Designing a minibinder against an acyl carrier protein

The starting design is a helical minibinder of 68 residues, and the modelling finds no settled way for it to sit on its target, an acyl carrier protein from Streptomycetaceae. All structures and binding outcomes here come from computation, with no experimental measurement behind them.

Target sequence: MQPEFDEVEIRRLVTKQVESLTGTSAGEDDDLFDLGLTSANAALLSTWIEATFGVPVTMRTVFERPEIGLLVAAIAQPPGGGDRT

Starting binder sequence: SREEVEEQRRRLIQLILFIIDFIGVIIEVIENAGPGDGPLIEWMLRTLQDLLEALPEEREKYIRAINS

Predicted complex (target, then binder):
């Protein structure tokens, strides 16, 4: 289930998708909601992430990781079973 | 700690506002729906269900923070 993308490429593709959805330049430290990511676009983003990287990312995951860097890290190191926090 | 309480409160409120916003989007889609929009609407409702499932978890985190 691991995607073949490294973190640098994941960040590039995710940033580009966020920019497409929001119409705004996006950086690693930018909060998705400050960039204008709507709930509808967050849902689309989560679906796109799963389709692109093979990582089971939901809209909940996008909400939990509101900064692009954090979201990219979640994709690169997907939430595993057995981690309770 | 106070920082943990404030962080968990912010996240709980943010999730609630996010759910409310998404419900508004779903209503708009349904009001404008035409033939063939069924799969989109079902996907959006399933997605809403997923967000709602996060709410008890975020509430528990907040309650734990204020009680510890």

Each trial makes one mutation in the baseline, the best binder so far, and is judged against it.

Trial 1. Changing Asp21 to Ser, in the binder's first helix, is predicted to impair binding. The mutation removes a negative charge and shortens the side chain, but neither version docks reliably, so no contact explains the loss.

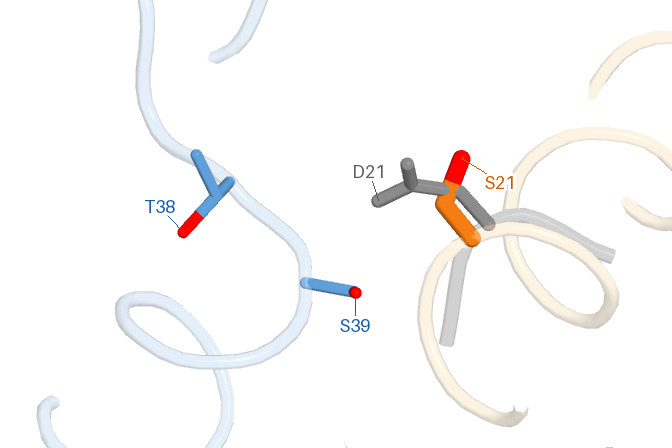
Asp21 to Ser, with the old side chain in gray, the new one in orange, and target residues Thr38 and Ser39 in blue. Each close-up shows one of several predicted models, with close polar atoms joined by dashes; the text counts only contacts that most of the models share.

Trial 2. Glu53 to Asp, in the second helix, scores about level with the baseline. The shorter side chain keeps its charge and only grazes target Arg60, apparently too lightly to matter. The mutation is not kept.

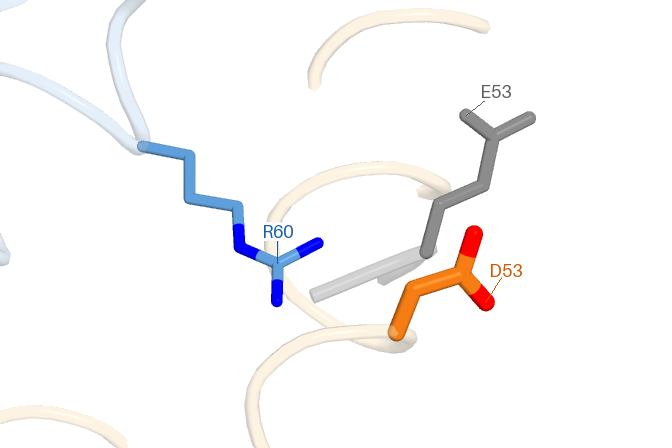
Glu53 to Asp, shown with target Arg60.

Trial 3. With Phe22 to Ser, in the first helix, the design is predicted to bind worse. A large aromatic ring gives way to a small polar group. Lost nonpolar surface may be the cost, although there is no dependable pose to confirm it.

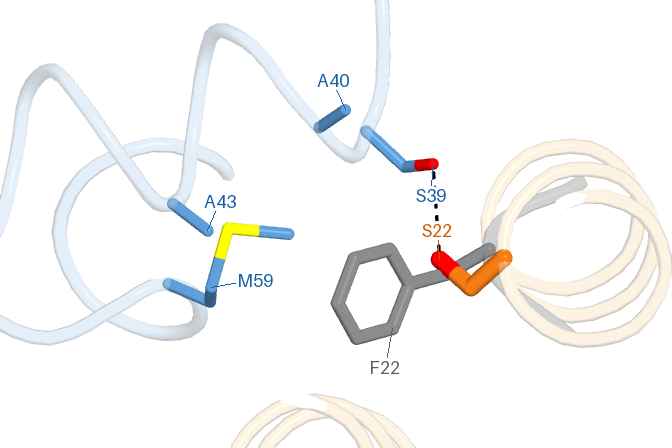
Phe22 to Ser, with target Ser39, Ala40, Ala43 and Met59.

Trial 4. Phe22 to Val also gives a poorer predicted binder. Placement remains uncertain, but since valine is nonpolar, the result suggests that hydrophobic character alone cannot replace the ring's size or shape.

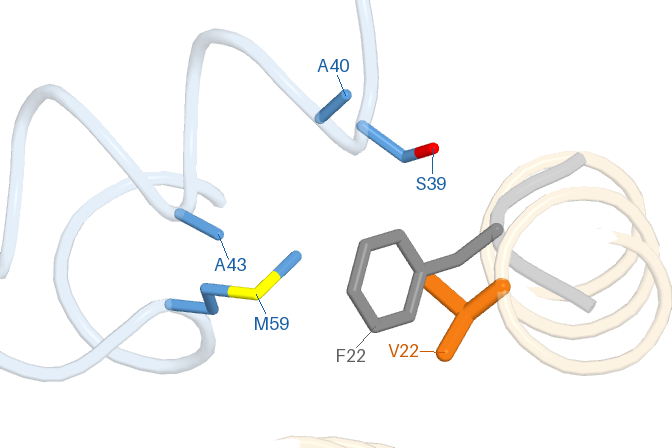
Phe22 to Val, with target Ser39, Ala40, Ala43 and Met59.

Trial 5. Glu58 to Gln, in the second helix, leaves predicted binding essentially unchanged. Glutamine preserves the length, drops the charge and makes no lasting contact with the target. The baseline keeps its glutamate.

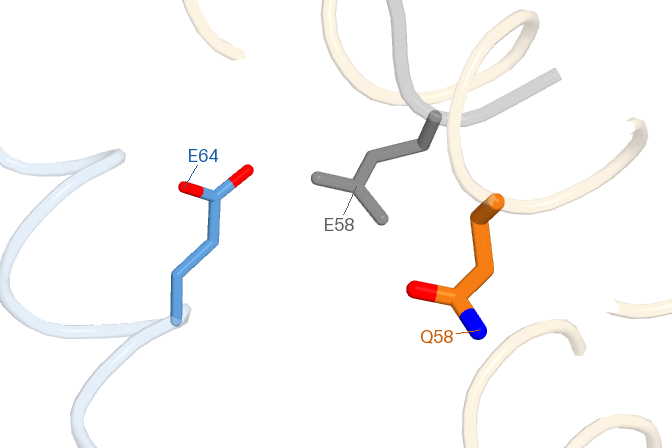
Glu58 to Gln, shown with target Glu64.

Trial 6. Asp50 to Asn, in the second helix, scores below the baseline. The two side chains are nearly the same shape, which hints that the charge matters, but neither design is placed firmly enough to identify a partner.

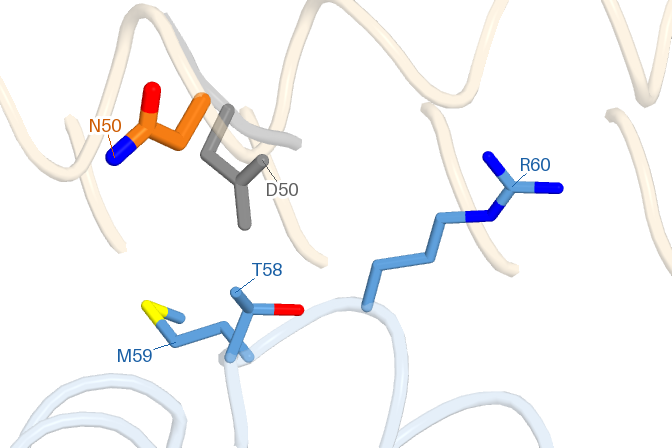
Asp50 to Asn, with target Thr58, Met59 and Arg60.

Trial 7. Arg11 to Asn, in the first helix, is predicted to impair binding. A long, positive side chain becomes short and neutral. With both poses unresolved, the cause stays open, and the starting design remains the baseline.

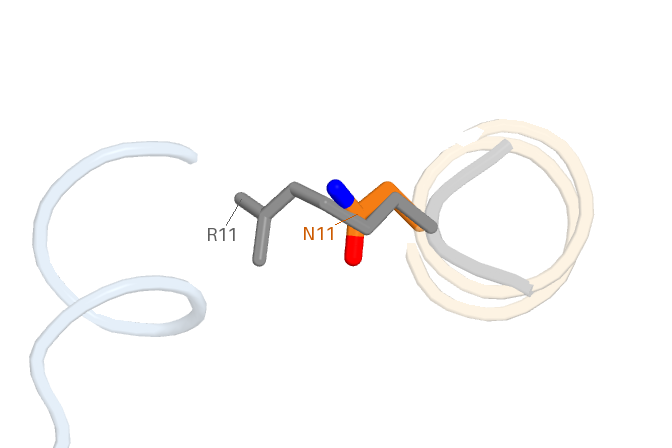
Arg11 to Asn, with the old binder overlaid on the new pose and no target residue near enough to draw.

Trial 8. Thr47 to Glu, in the second helix, scores far above the baseline. The binder now takes a definite position, with its Glu47 lying against target Thr58 and Met59 and hydrogen bonding to the Met59 backbone. Glutamate reaches farther than threonine, and its carboxylate can accept a hydrogen bond from a backbone amide, which plausibly anchors the helix. This design becomes the baseline.

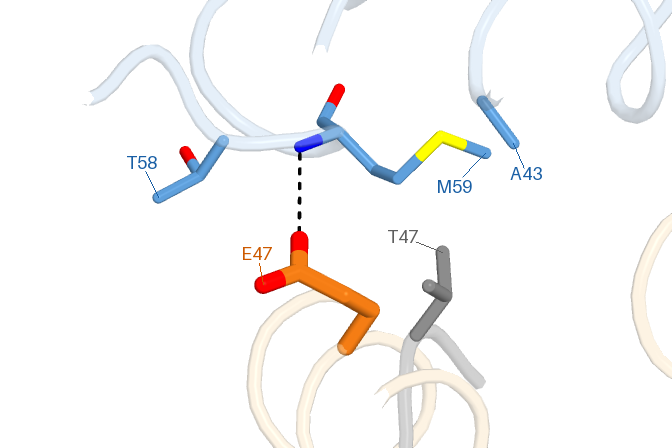
Thr47 to Glu, with target Ala43, Thr58 and Met59.

Trial 9. Glu47 to Tyr makes a far poorer predicted binder. The defined pose disappears, along with the hydrogen bond to the backbone of target Met59. Tyrosine has ample reach, so the site seems to need a flexible, carboxylate-tipped side chain, which neither tyrosine nor threonine supplies.

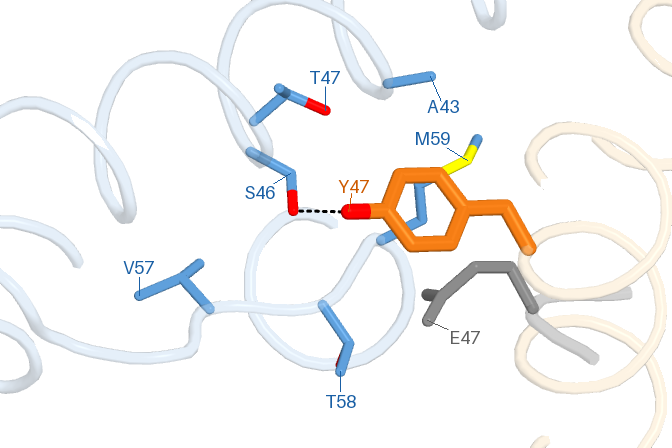
Glu47 to Tyr, with target residues including Ser46, Val57, Thr58 and Met59.

Trial 10. After Leu15 to Glu, in the first helix, the design is predicted to bind much worse. Both side chains rest against target Phe63, so the contact survives while its chemistry changes. Holding a carboxylate against a nonpolar ring probably strips it of water without offering a polar partner in return.

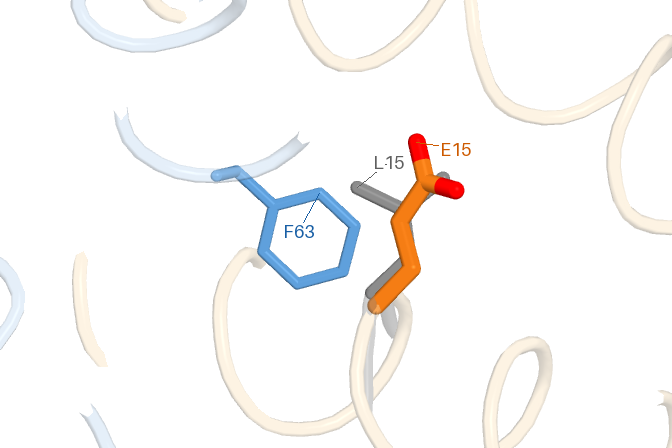
Leu15 to Glu, shown with target Phe63.

Trial 11. Gln14 to Arg, in the first helix, is predicted to improve binding. Glutamine touches only target Phe63, whereas arginine also lies against Phe33 and forms salt bridges with Asp31 and Asp34. Its long stem and flat, positive tip appear well matched to an aromatic patch edged with acids. Elsewhere, binder Glu58 gains contact with target Phe63 as binder Arg11 loses it. Arg14 joins Glu47 in the baseline.

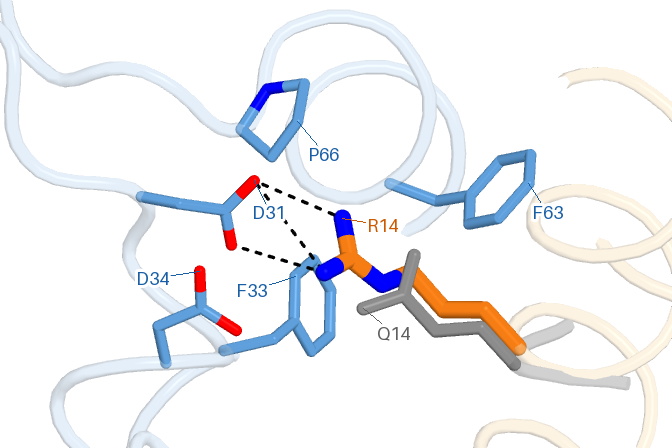
Gln14 to Arg, with target Asp31, Phe33, Asp34, Phe63 and Pro66.

Trial 12. Trp43 to Phe, in the second helix, scores far below the baseline. Tryptophan covers target Ala43 and Thr47, while the smaller ring only brushes that threonine. Binder Phe18 and Glu58 also lose target Phe63, and binder Glu47 loses target Thr58, suggesting that the larger ring helps seat the whole interface.

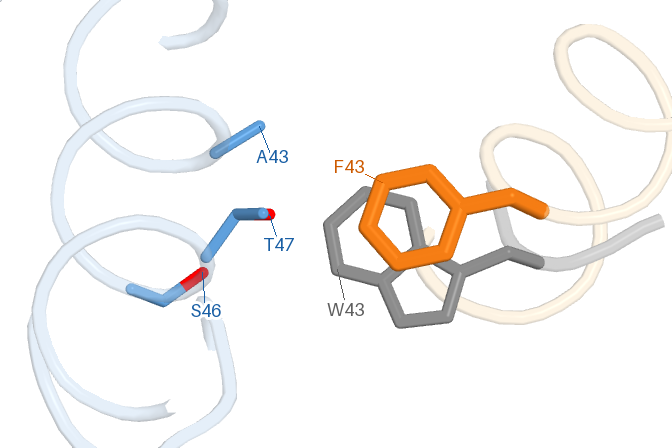
Trp43 to Phe, with target Ala43, Ser46 and Thr47.

Trial 13. Ala54 to Tyr, in the second helix, is predicted to impair binding severely. Alanine sits against target Arg60, and tyrosine extends to Phe63 and Glu64 as well. However, binder Asp50 loses its salt bridge to target Arg60, and binder Phe18 loses target Phe63. The bulky ring seems to displace its neighbors, a cost that outweighs any relief from separating binder Glu57 and the like-charged target Glu64.

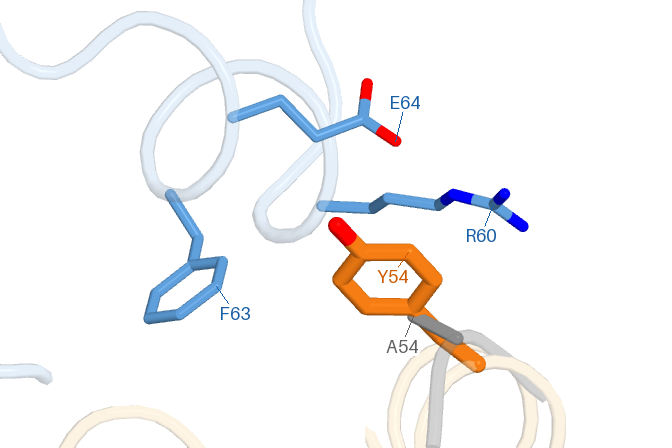
Ala54 to Tyr, with target Arg60, Phe63 and Glu64.

Trial 14. Glu58 to Asp yields a poorer predicted binder. Glutamate leans on target Phe63, but aspartate makes no persistent contact. Since the charge is unchanged, reach is the likely issue, consistent with the earlier tolerance of the equally long glutamine.

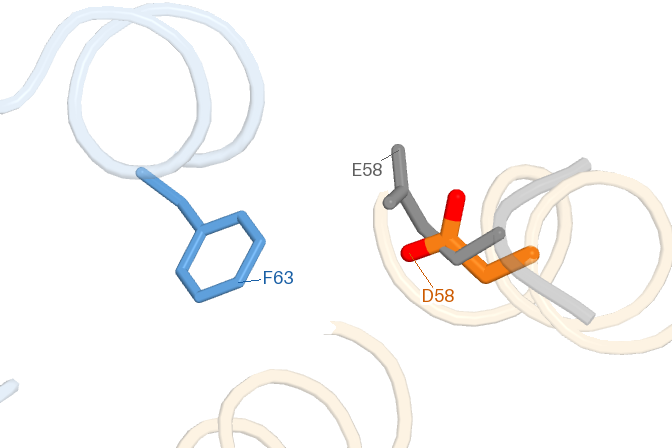
Glu58 to Asp, shown with target Phe63.

Trial 15. With Arg14 to Lys, the design is predicted to bind worse. Lysine still meets target Phe63 but gives up Phe33 and the salt bridges to Asp31 and Asp34, and binder Glu58 slips off target Phe63. Positive charge alone appears insufficient, perhaps because arginine's broad guanidinium group can span neighboring acids more readily than lysine's amine.

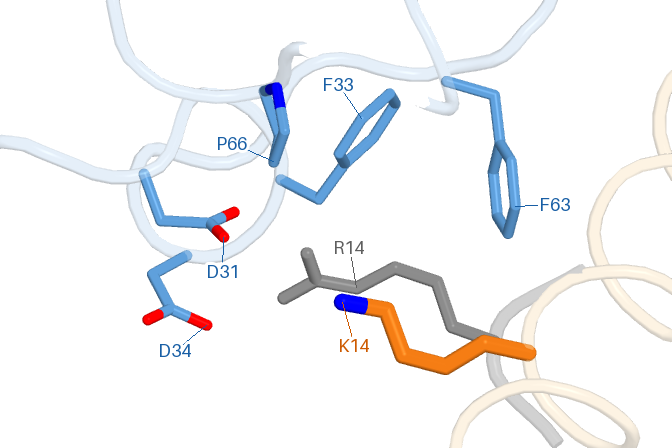
Arg14 to Lys, with target Asp31, Phe33, Asp34, Phe63 and Pro66.

Trial 16. Glu58 to Arg scores far below the baseline. Arginine forms a salt bridge with target Glu64 but leaves target Phe63, and binder Leu51 loses its packing against target Met59. The new charge pair may come at the price of shifting the second helix away from more valuable nonpolar contacts.

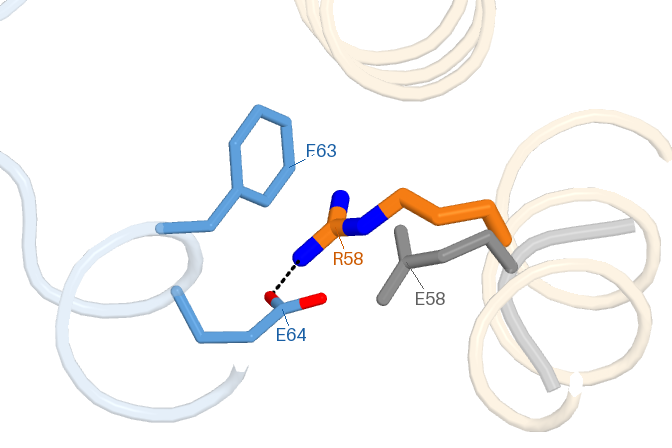
Glu58 to Arg, with target Phe63 and Glu64.

Trial 17. Phe18 to Leu, in the first helix, produces a better predicted binder. Leucine retains target Phe33, Ser39 and Met59 while releasing Ala42 and Phe63. Meanwhile, binder Arg10 gains a salt bridge to target Asp34, binder Phe22 reaches target Ala43, and binder Asp50 hydrogen bonds to target Thr58. The smaller side chain may let both helices settle more closely. Leu18 is carried into the baseline.

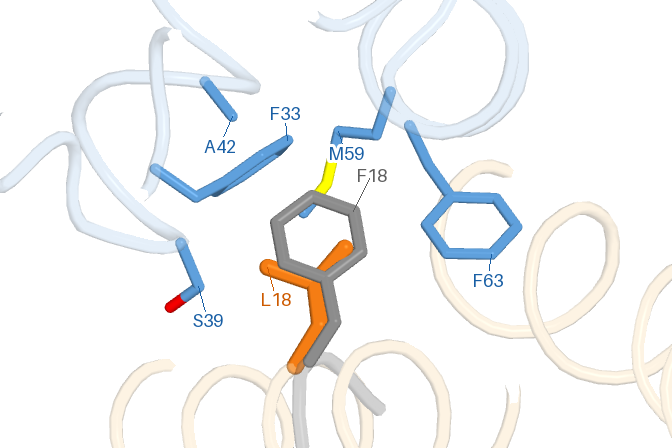
Phe18 to Leu, with target Phe33, Ser39, Ala42, Met59 and Phe63.

Trial 18. Phe22 to Ile is predicted to impair binding greatly. The backbone hydrogen bond to target Ser39 and the contact with Met59 persist, but packing against target Ser39 and Ala43 is lost, and binder Leu18 parts from target Met59. As with serine and valine, a smaller side chain seems unable to fill the ring's place.

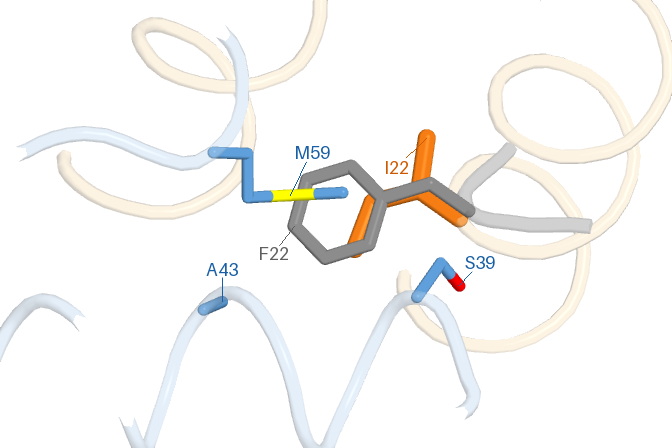
Phe22 to Ile, with target Ser39, Ala43 and Met59.

The best design overall comes from trial 17 and combines Thr47 to Glu, Gln14 to Arg and Phe18 to Leu. It is predicted to bind far better than the starting design, with a confidently modelled interface.

Final binder sequence: SREEVEEQRRRLIRLILLIIDFIGVIIEVIENAGPGDGPLIEWMLRELQDLLEALPEEREKYIRAINS

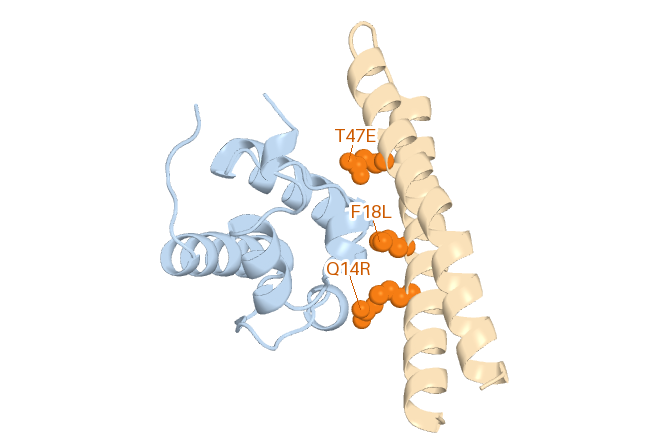
The final complex, with the target in pale blue, the binder in pale orange, and the side chains that differ from the start as orange spheres.

The predictions favor a binder that covers the target's nonpolar Phe33, Met59 and Phe63 with closely fitted side chains. On the binder, that means leucines at 15, 18 and 51, together with Phe22 and the large ring of Trp43, both of which meet target Ala43. Binder position 54 does better small, and position 58 appears to need glutamate's length to reach target Phe63.

Around this packing, the predictions favor polar groups of the proper reach and shape. Binder Glu47, the source of the largest gain, hydrogen bonds to the backbone of target Met59, and binder Asp21 hydrogen bonds to target Ser39. Binder Arg10 and Arg14 pair with target Asp31 and Asp34, while binder Asp50 and Glu57 pair with target Arg60. The binder changes to avoid are an acid at 15, smaller side chains at 22 or 43, lysine at 14, tyrosine at 47 or 54, loss of the acids at 21 or 50, asparagine at 11, and a shorter or positive side chain at 58. On this surface, an added contact is not expected to help if it unseats the packing around it.